# Fitting a minibinder to a YlbF family regulator

Let us begin with the surface the binder covered: a mostly helical face of a YlbF family regulator from Acidaminococcaceae, where aromatic and aliphatic side chains lay among polar and charged ones.

The target sequence: MNVYDEMNNLCKAIKESHEYKVLVEAKGKLATDSSAESMVKDFLKQKQELEIAQYQGQKPDDAKVKKMQDLYNVLQLNPVAGEYIQAYIRFQMMFGDLSKTLSDTLKEVMD

The starting minibinder, 72 residues long: MSELLRRLEEAIDRSDGDELLRLFAEVGFPLPPEVREILRRVADGSPRSRRRARRAARILAPLFEIFEEILN

Structure prediction before any mutation:
Amino acid sequence: MNVYDEMNNLCKAIKESHEYKVLVEAKGKLATDSSAESMVKDFLKQKQELEIAQYQGQKPDDAKVKKMQDLYNVLQLNPVAGEYIQAYIRFQMMFGDLSKTLSDTLKEVMD
Amino acid sequence: MSELLRRLEEAIDRSDGDELLRLFAEVGFPLPPEVREILRRVADGSPRSRRRARRAARILAPLFEIFEEILN
């Protein structure tokens, strides 16, 4: 069994996970609520910009971090948006728990 | 294949390490530091660095697709 087969099996297991199923359900509700969807997209765009800056070696801009935190707090007041963001964070944390093992495995097959 | 996956391959072909890392950030894919470095080194323009980056990208492609589907 090769690494590509194992990665496909991992992806299948991820799609069967509680974290994935909750996120998909919350995304479905979000898609029917344009106000909540707009709030979530704005927050994710801010998070994305900070992550890109980090990958480019830039230090975090404190004002942008504060703005993202403020957006997060306002977003939590909307039940549909809040549910999605909580599910999103839990899904990201599940993957973060796997990340060291993934890194070690990829180093072994990169050469 | 999604538009973002196509852009990954094109970024590797152009040795554009910044664009390659940006694409993972756009779908919210958290890159382990060591994988991030392998991908960034594509910018050195060497065939070896591109081969390593392409192999990593192909191994990660199924995960990348999940993040693209769910988080955007």

All structures and binding outcomes here were computed, and none was measured. Each mutant was made from the best design so far. Substituted residues belong to the binder, and the residues they touched belong to the target.

## 1. E26S+L71V

E26, in helix 2, lay against target Q48 and shared a backbone hydrogen bond with it. L71, in helix 4, rested on Y88. Now, when it came to E26S+L71V, predicted binding got better, and both substitutions were kept.

S26 only grazed Q48 and I52, while V71 still met Y88. Elsewhere, binder D18 reached target Q56, binder F29 gained a backbone hydrogen bond to target Y55, and binder P30 met target Q92. Perhaps smaller side chains let the binder settle closer, though neither substitution was tested alone.

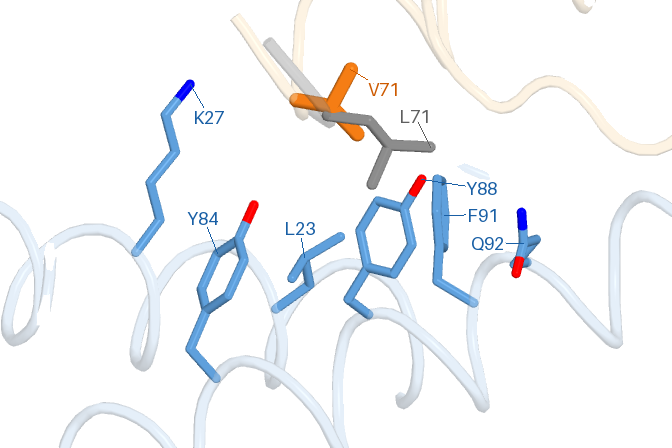
L71V near target Y88, F91 and Q92, with the old side chain gray, the new one orange and target residues blue. Throughout, dashed lines are the polar contacts of just the one model drawn; only those that persist from model to model count as bonds in the text.

## 2. L31E+R55I

L31, in the loop after helix 2, held target Y55 by packing and a backbone hydrogen bond. Binder R55, in helix 4, touched M110. This mutant was predicted to bind less strongly than the best design so far.

I55 still touched M110. E31 hydrogen-bonded to Y55 but no longer covered it, and binder F29 lost its bond there. A carboxylate was probably a poor replacement for leucine against an aromatic ring.

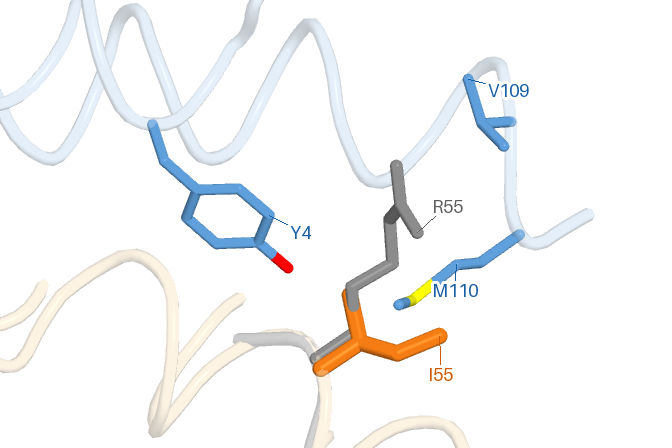
R55I beside target Y4, V109 and M110.

## 3. F67Y+N72D

F67, in helix 4, nestled among target Y88, F91, Q92 and F95, while the terminal N72 just brushed K27. Set against the best design so far, the mutant was a weaker binder in the prediction.

Y67 kept only F91 and F95, and D72 stayed marginal. The added hydroxyl may have fitted badly in this largely aromatic patch.

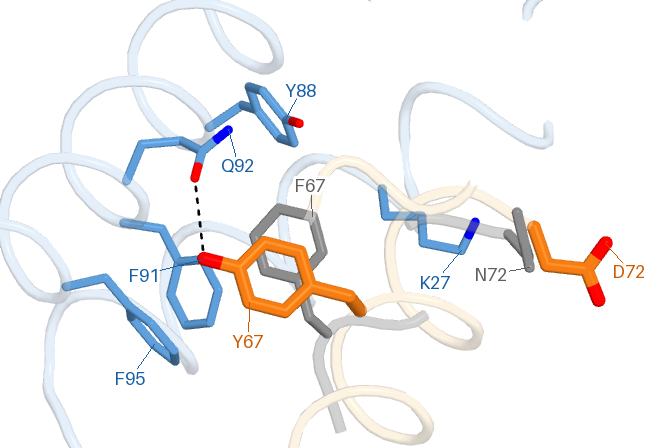
F67Y+N72D with target K27, Y88, F91, Q92 and F95.

## 4. V27L+R58A

V27, in helix 2, skimmed target Q48 and Y88, and R58, in helix 4, had no lasting partner on the target. The result was a weaker predicted binder than the best design so far.

L27 skimmed only Y88, and A58 stayed clear. Binder F67 lost target Y88, and binder D18 lost target Q56, suggesting an indirect cost.

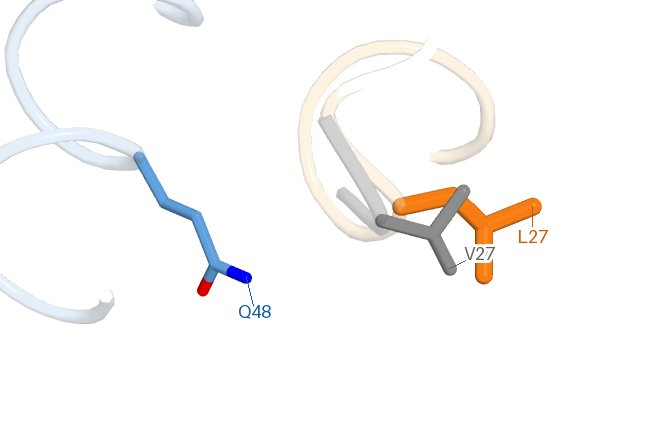
V27L beside target Q48.

## 5. F24W+F67M

F24, in helix 2, hardly reached target Y55, while F67 occupied its aromatic patch. With F24W+F67M, modelled binding got worse.

W24 made no stable contact, and M67, like the tyrosine before it, lost Y88 and Q92. A flexible methionine probably filled this space less well than a flat phenyl ring.

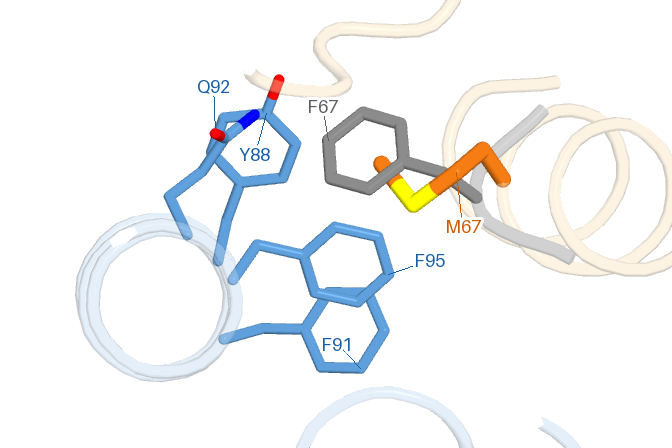
F67M among target Y88, F91, Q92 and F95.

## 6. R52G+L63K

Both positions lay in helix 4, R52 against target M110 and L63 against M7 and F95. The mutant was computed to bind far less strongly than the best design so far.

No reliable bound arrangement emerged, so we had no new contacts to read. Lysine may have buried a charge in a nonpolar site, and glycine may have loosened the helix.

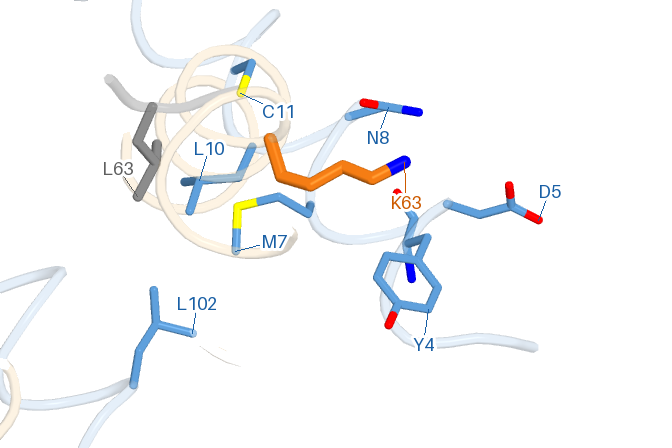
L63K laid onto the earlier design's pose, near target M7, L10, C11 and L102.

## 7. R22I+F24K

Back in helix 2, R22 leaned on target I52, and F24 lay at the fringe of Y55. Compared with the best design so far, this was a far weaker predicted binder.

Neither new residue held the target, and binder D18, F29 and P30 lost the contacts gained in the first mutant. F24 may have supported the binder's own fold, a job ill suited to lysine.

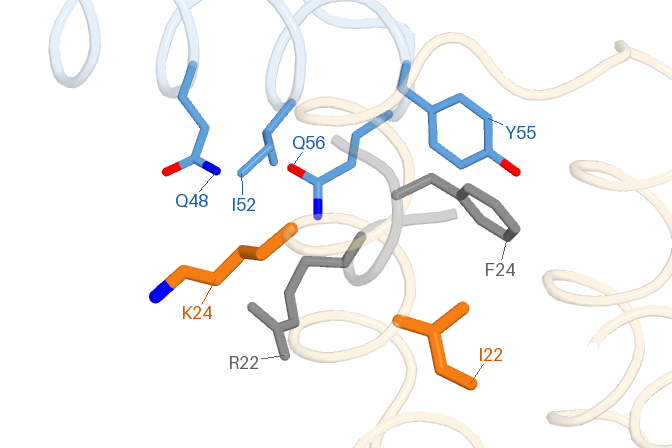
R22I+F24K near target Q48, I52, Y55 and Q56.

## 8. I66T+I70T

In helix 4, I66 touched target C11, K15 and F95. I70 touched Y20, L23, V24 and F91, with a backbone hydrogen bond to K27. This mutant was a stronger predicted binder than the best design so far, and both threonines were carried forward.

T66 retained C11 and F95, and T70 retained Y20, F91 and the K27 bond. So local packing actually shrank. However, binder D18 gained a backbone hydrogen bond to target Q56, and binder A25 and L63 reached target E51 and L10, respectively. Threonine, branched like isoleucine but smaller, may have eased the overall fit.

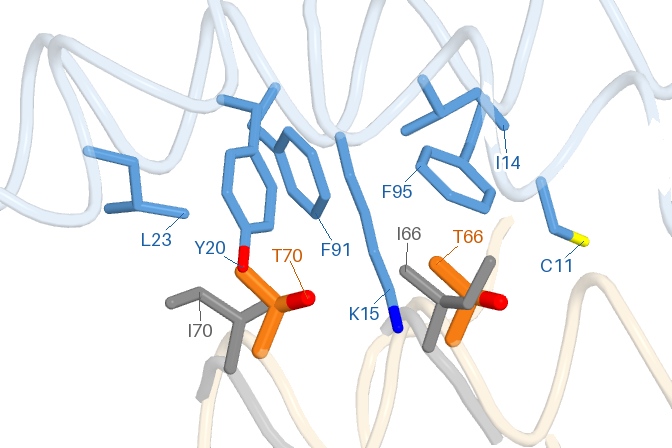
I66T+I70T among target C11, K15, Y20, L23, F91 and F95.

## 9. R40K+T70I

R40, in helix 3, hydrogen-bonded to the backbone of target Y55, and T70 sat on Y20 and F91. When it came to R40K+T70I, predicted binding got worse.

I70 recovered L23 and V24, but K40 lost the hydrogen bond and merely brushed Y55 and Q56. Lysine's shorter reach was a plausible cause, although the restored isoleucine could also have contributed.

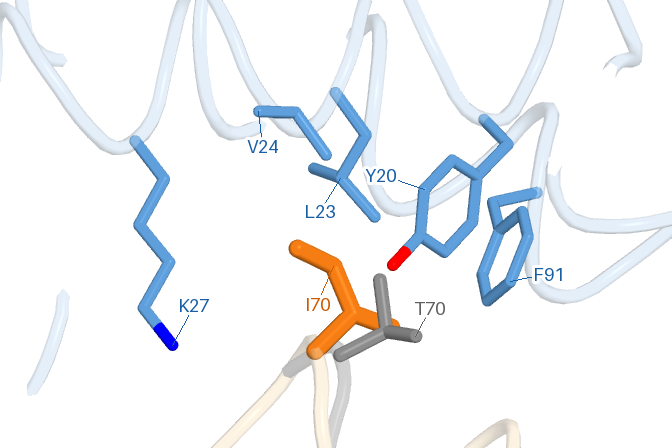
T70I with target Y20, L23, V24, K27 and F91.

## 10. A25F+P30N

A25, in helix 2, fitted against target E51, I52 and Y55. In the loop, P30 met Q92, F95 and G96, with a backbone hydrogen bond to S99. The mutant was expected to bind far less strongly than the best design so far.

The binder could not be placed with confidence. Phenylalanine probably overfilled the alanine's space, and losing proline may have slackened the loop.

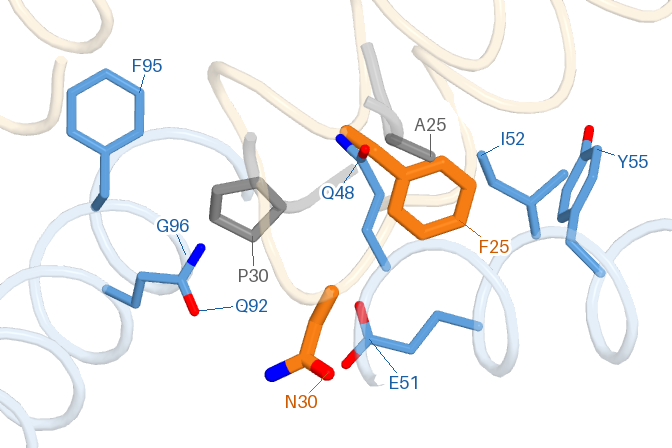
A25F+P30N with target E51, I52, Y55, Q92, F95 and G96.

## 11. A56V+L60F

In helix 4, A56 scarcely reached target M110, and L60 only grazed L102. Set against the best design so far, this mutant was a stronger binder in the model, and both substitutions stayed.

V56 now rested on M110, and F60 on S99 and L102. The larger nonpolar side chains seemed to fill spare room, although their contributions could not be separated.

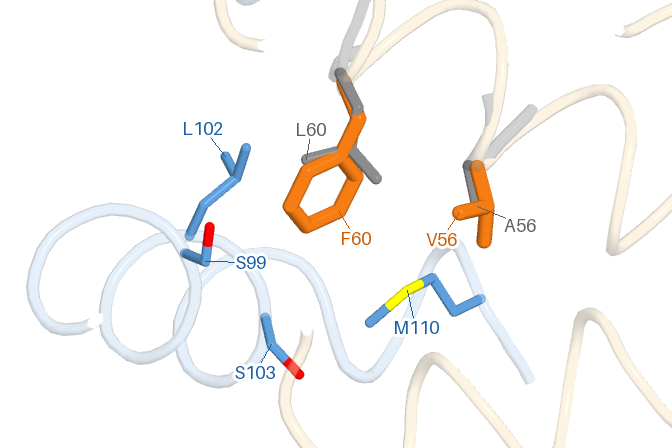
A56V+L60F beside target S99, L102, S103 and M110.

## 12. R36Y+E65D

R36, in helix 3, lay along target Y55, while E65, in helix 4, made no regular target contact. This was a far weaker predicted binder than the best design so far.

Y36 still met Y55 and even hydrogen-bonded to its backbone, and D65 stayed clear. Yet binder D18 lost target Q56, and binder A25 lost target E51. The rigid ring may have nudged helix 2 away.

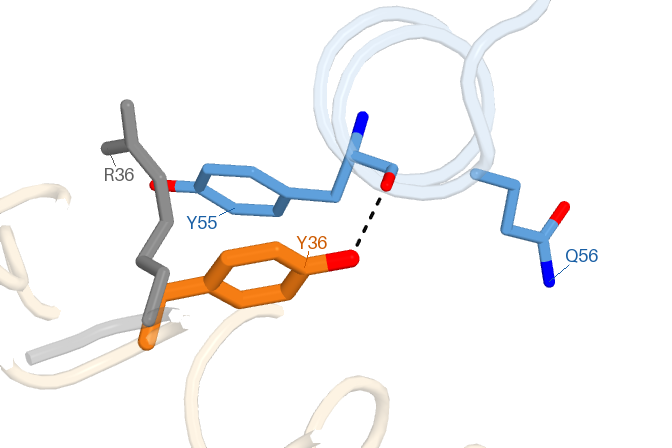
R36Y beside target Y55 and Q56.

## 13. R40E+F67L

R40 bonded to the backbone of target Y55, and F67 spanned Y88, F91, Q92 and F95. With R40E+F67L, computed binding got far worse.

E40 lost the bond, as a carboxylate has no hydrogen to donate to a backbone carbonyl. L67 lost Y88 and Q92, like the other replacements there. Both losses probably mattered.

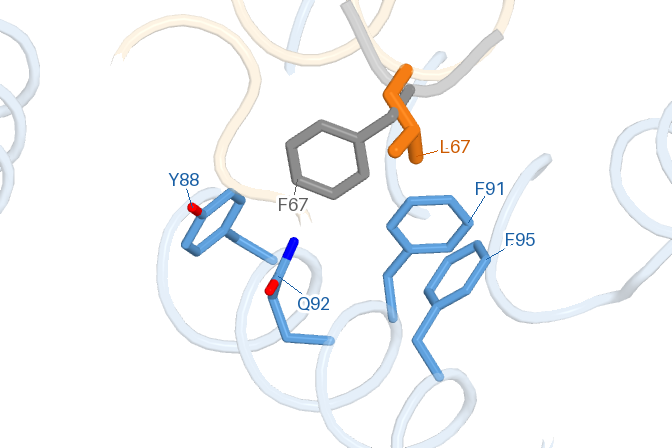
F67L among target Y88, F91, Q92 and F95.

## 14. R36Y+F64H

Here R36, resting on target Y55, changed along with F64, a helix 4 residue without a steady target partner. The mutant was predicted to bind far less strongly than the best design so far.

Y36 kept Y55, and H64 gained no partner, but binder D18 lost target Q56 and binder L21 lost target Y55. Again, helix 2 seemed disturbed.

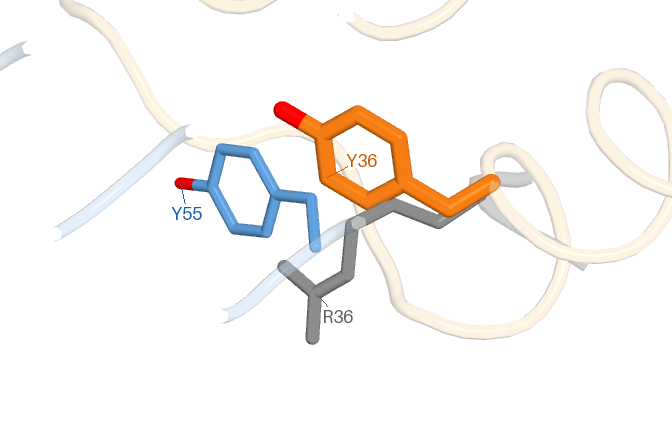
R36Y against target Y55.

## 15. R7E+R36Y

R7, in helix 1, had no hold on the target, whereas R36 touched Y55. Next to the best design so far, R7E+R36Y was a far weaker binder in the prediction.

E7 remained unengaged. Y36 touched and hydrogen-bonded to Y55, but the helix 2 contacts with target Q56 and E51 disappeared. The new bond apparently could not compensate.

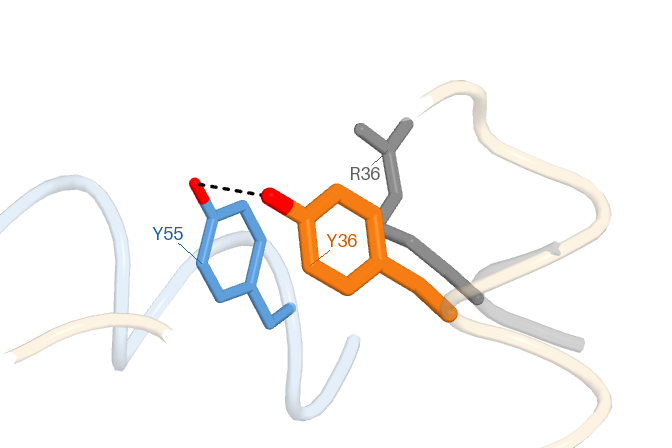
R36Y next to target Y55.

## 16. L4Y+R36Y

L4, also in helix 1, lacked a stable target contact, and R36 lay on Y55. The L4Y+R36Y mutant was a far weaker predicted binder than the best design so far.

Binder Y4 stayed off the target, Y36 kept Y55, and helix 2 again lost Q56 and E51. R36Y was never tested alone, but the same result with different partners made it the likely cause.

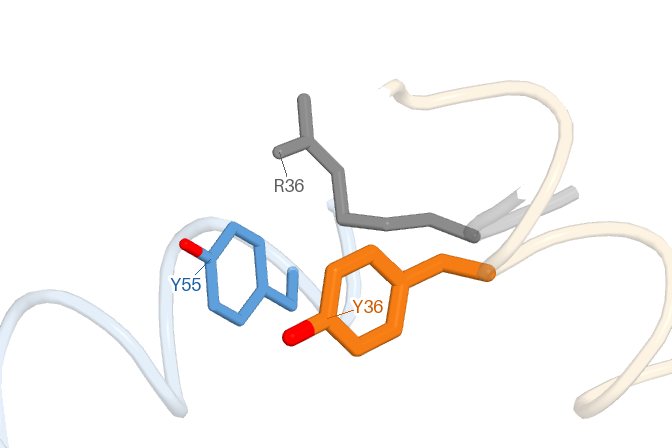
R36Y with target Y55.

## What this target wants from a binder

The best design overall came from mutant 11 and carried E26S+A56V+L60F+I66T+I70T+L71V. It was predicted to bind far better than the start, with a confidently modelled interface.

Its sequence: MSELLRRLEEAIDRSDGDELLRLFASVGFPLPPEVREILRRVADGSPRSRRRARRVARIFAPLFETFEETVN

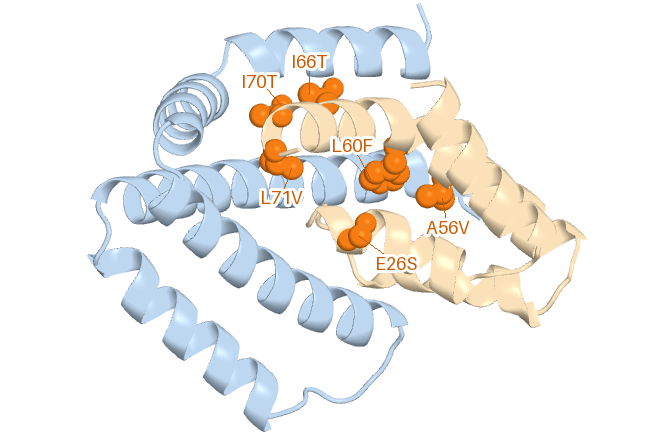
The final complex, with the target pale blue, the binder pale orange and side chains that differ from the start as orange spheres.

So what did the predictions favor? Around target Y55 and Q56, they favored a binder with a small A25, proline at 30, a nonpolar L31 and arginines at 36 and 40. Contact between binder D18 and target Q56 was a useful sign of fit, since most weaker predicted binders lost it.

Along binder helix 4, they favored nonpolar bulk at 56 and 60, facing target M110 and L102, leucine at 63 against M7 and F95, and phenylalanine at 67 in the aromatic patch. Smaller side chains suited binder positions 26, 66, 70 and 71.

The predictions argued against charge at binder positions 24, 31 or 63, bulk at 25, tyrosine at 36 and replacing R40 or F67. Because substitutions always came in pairs, each of these preferences remained an inference.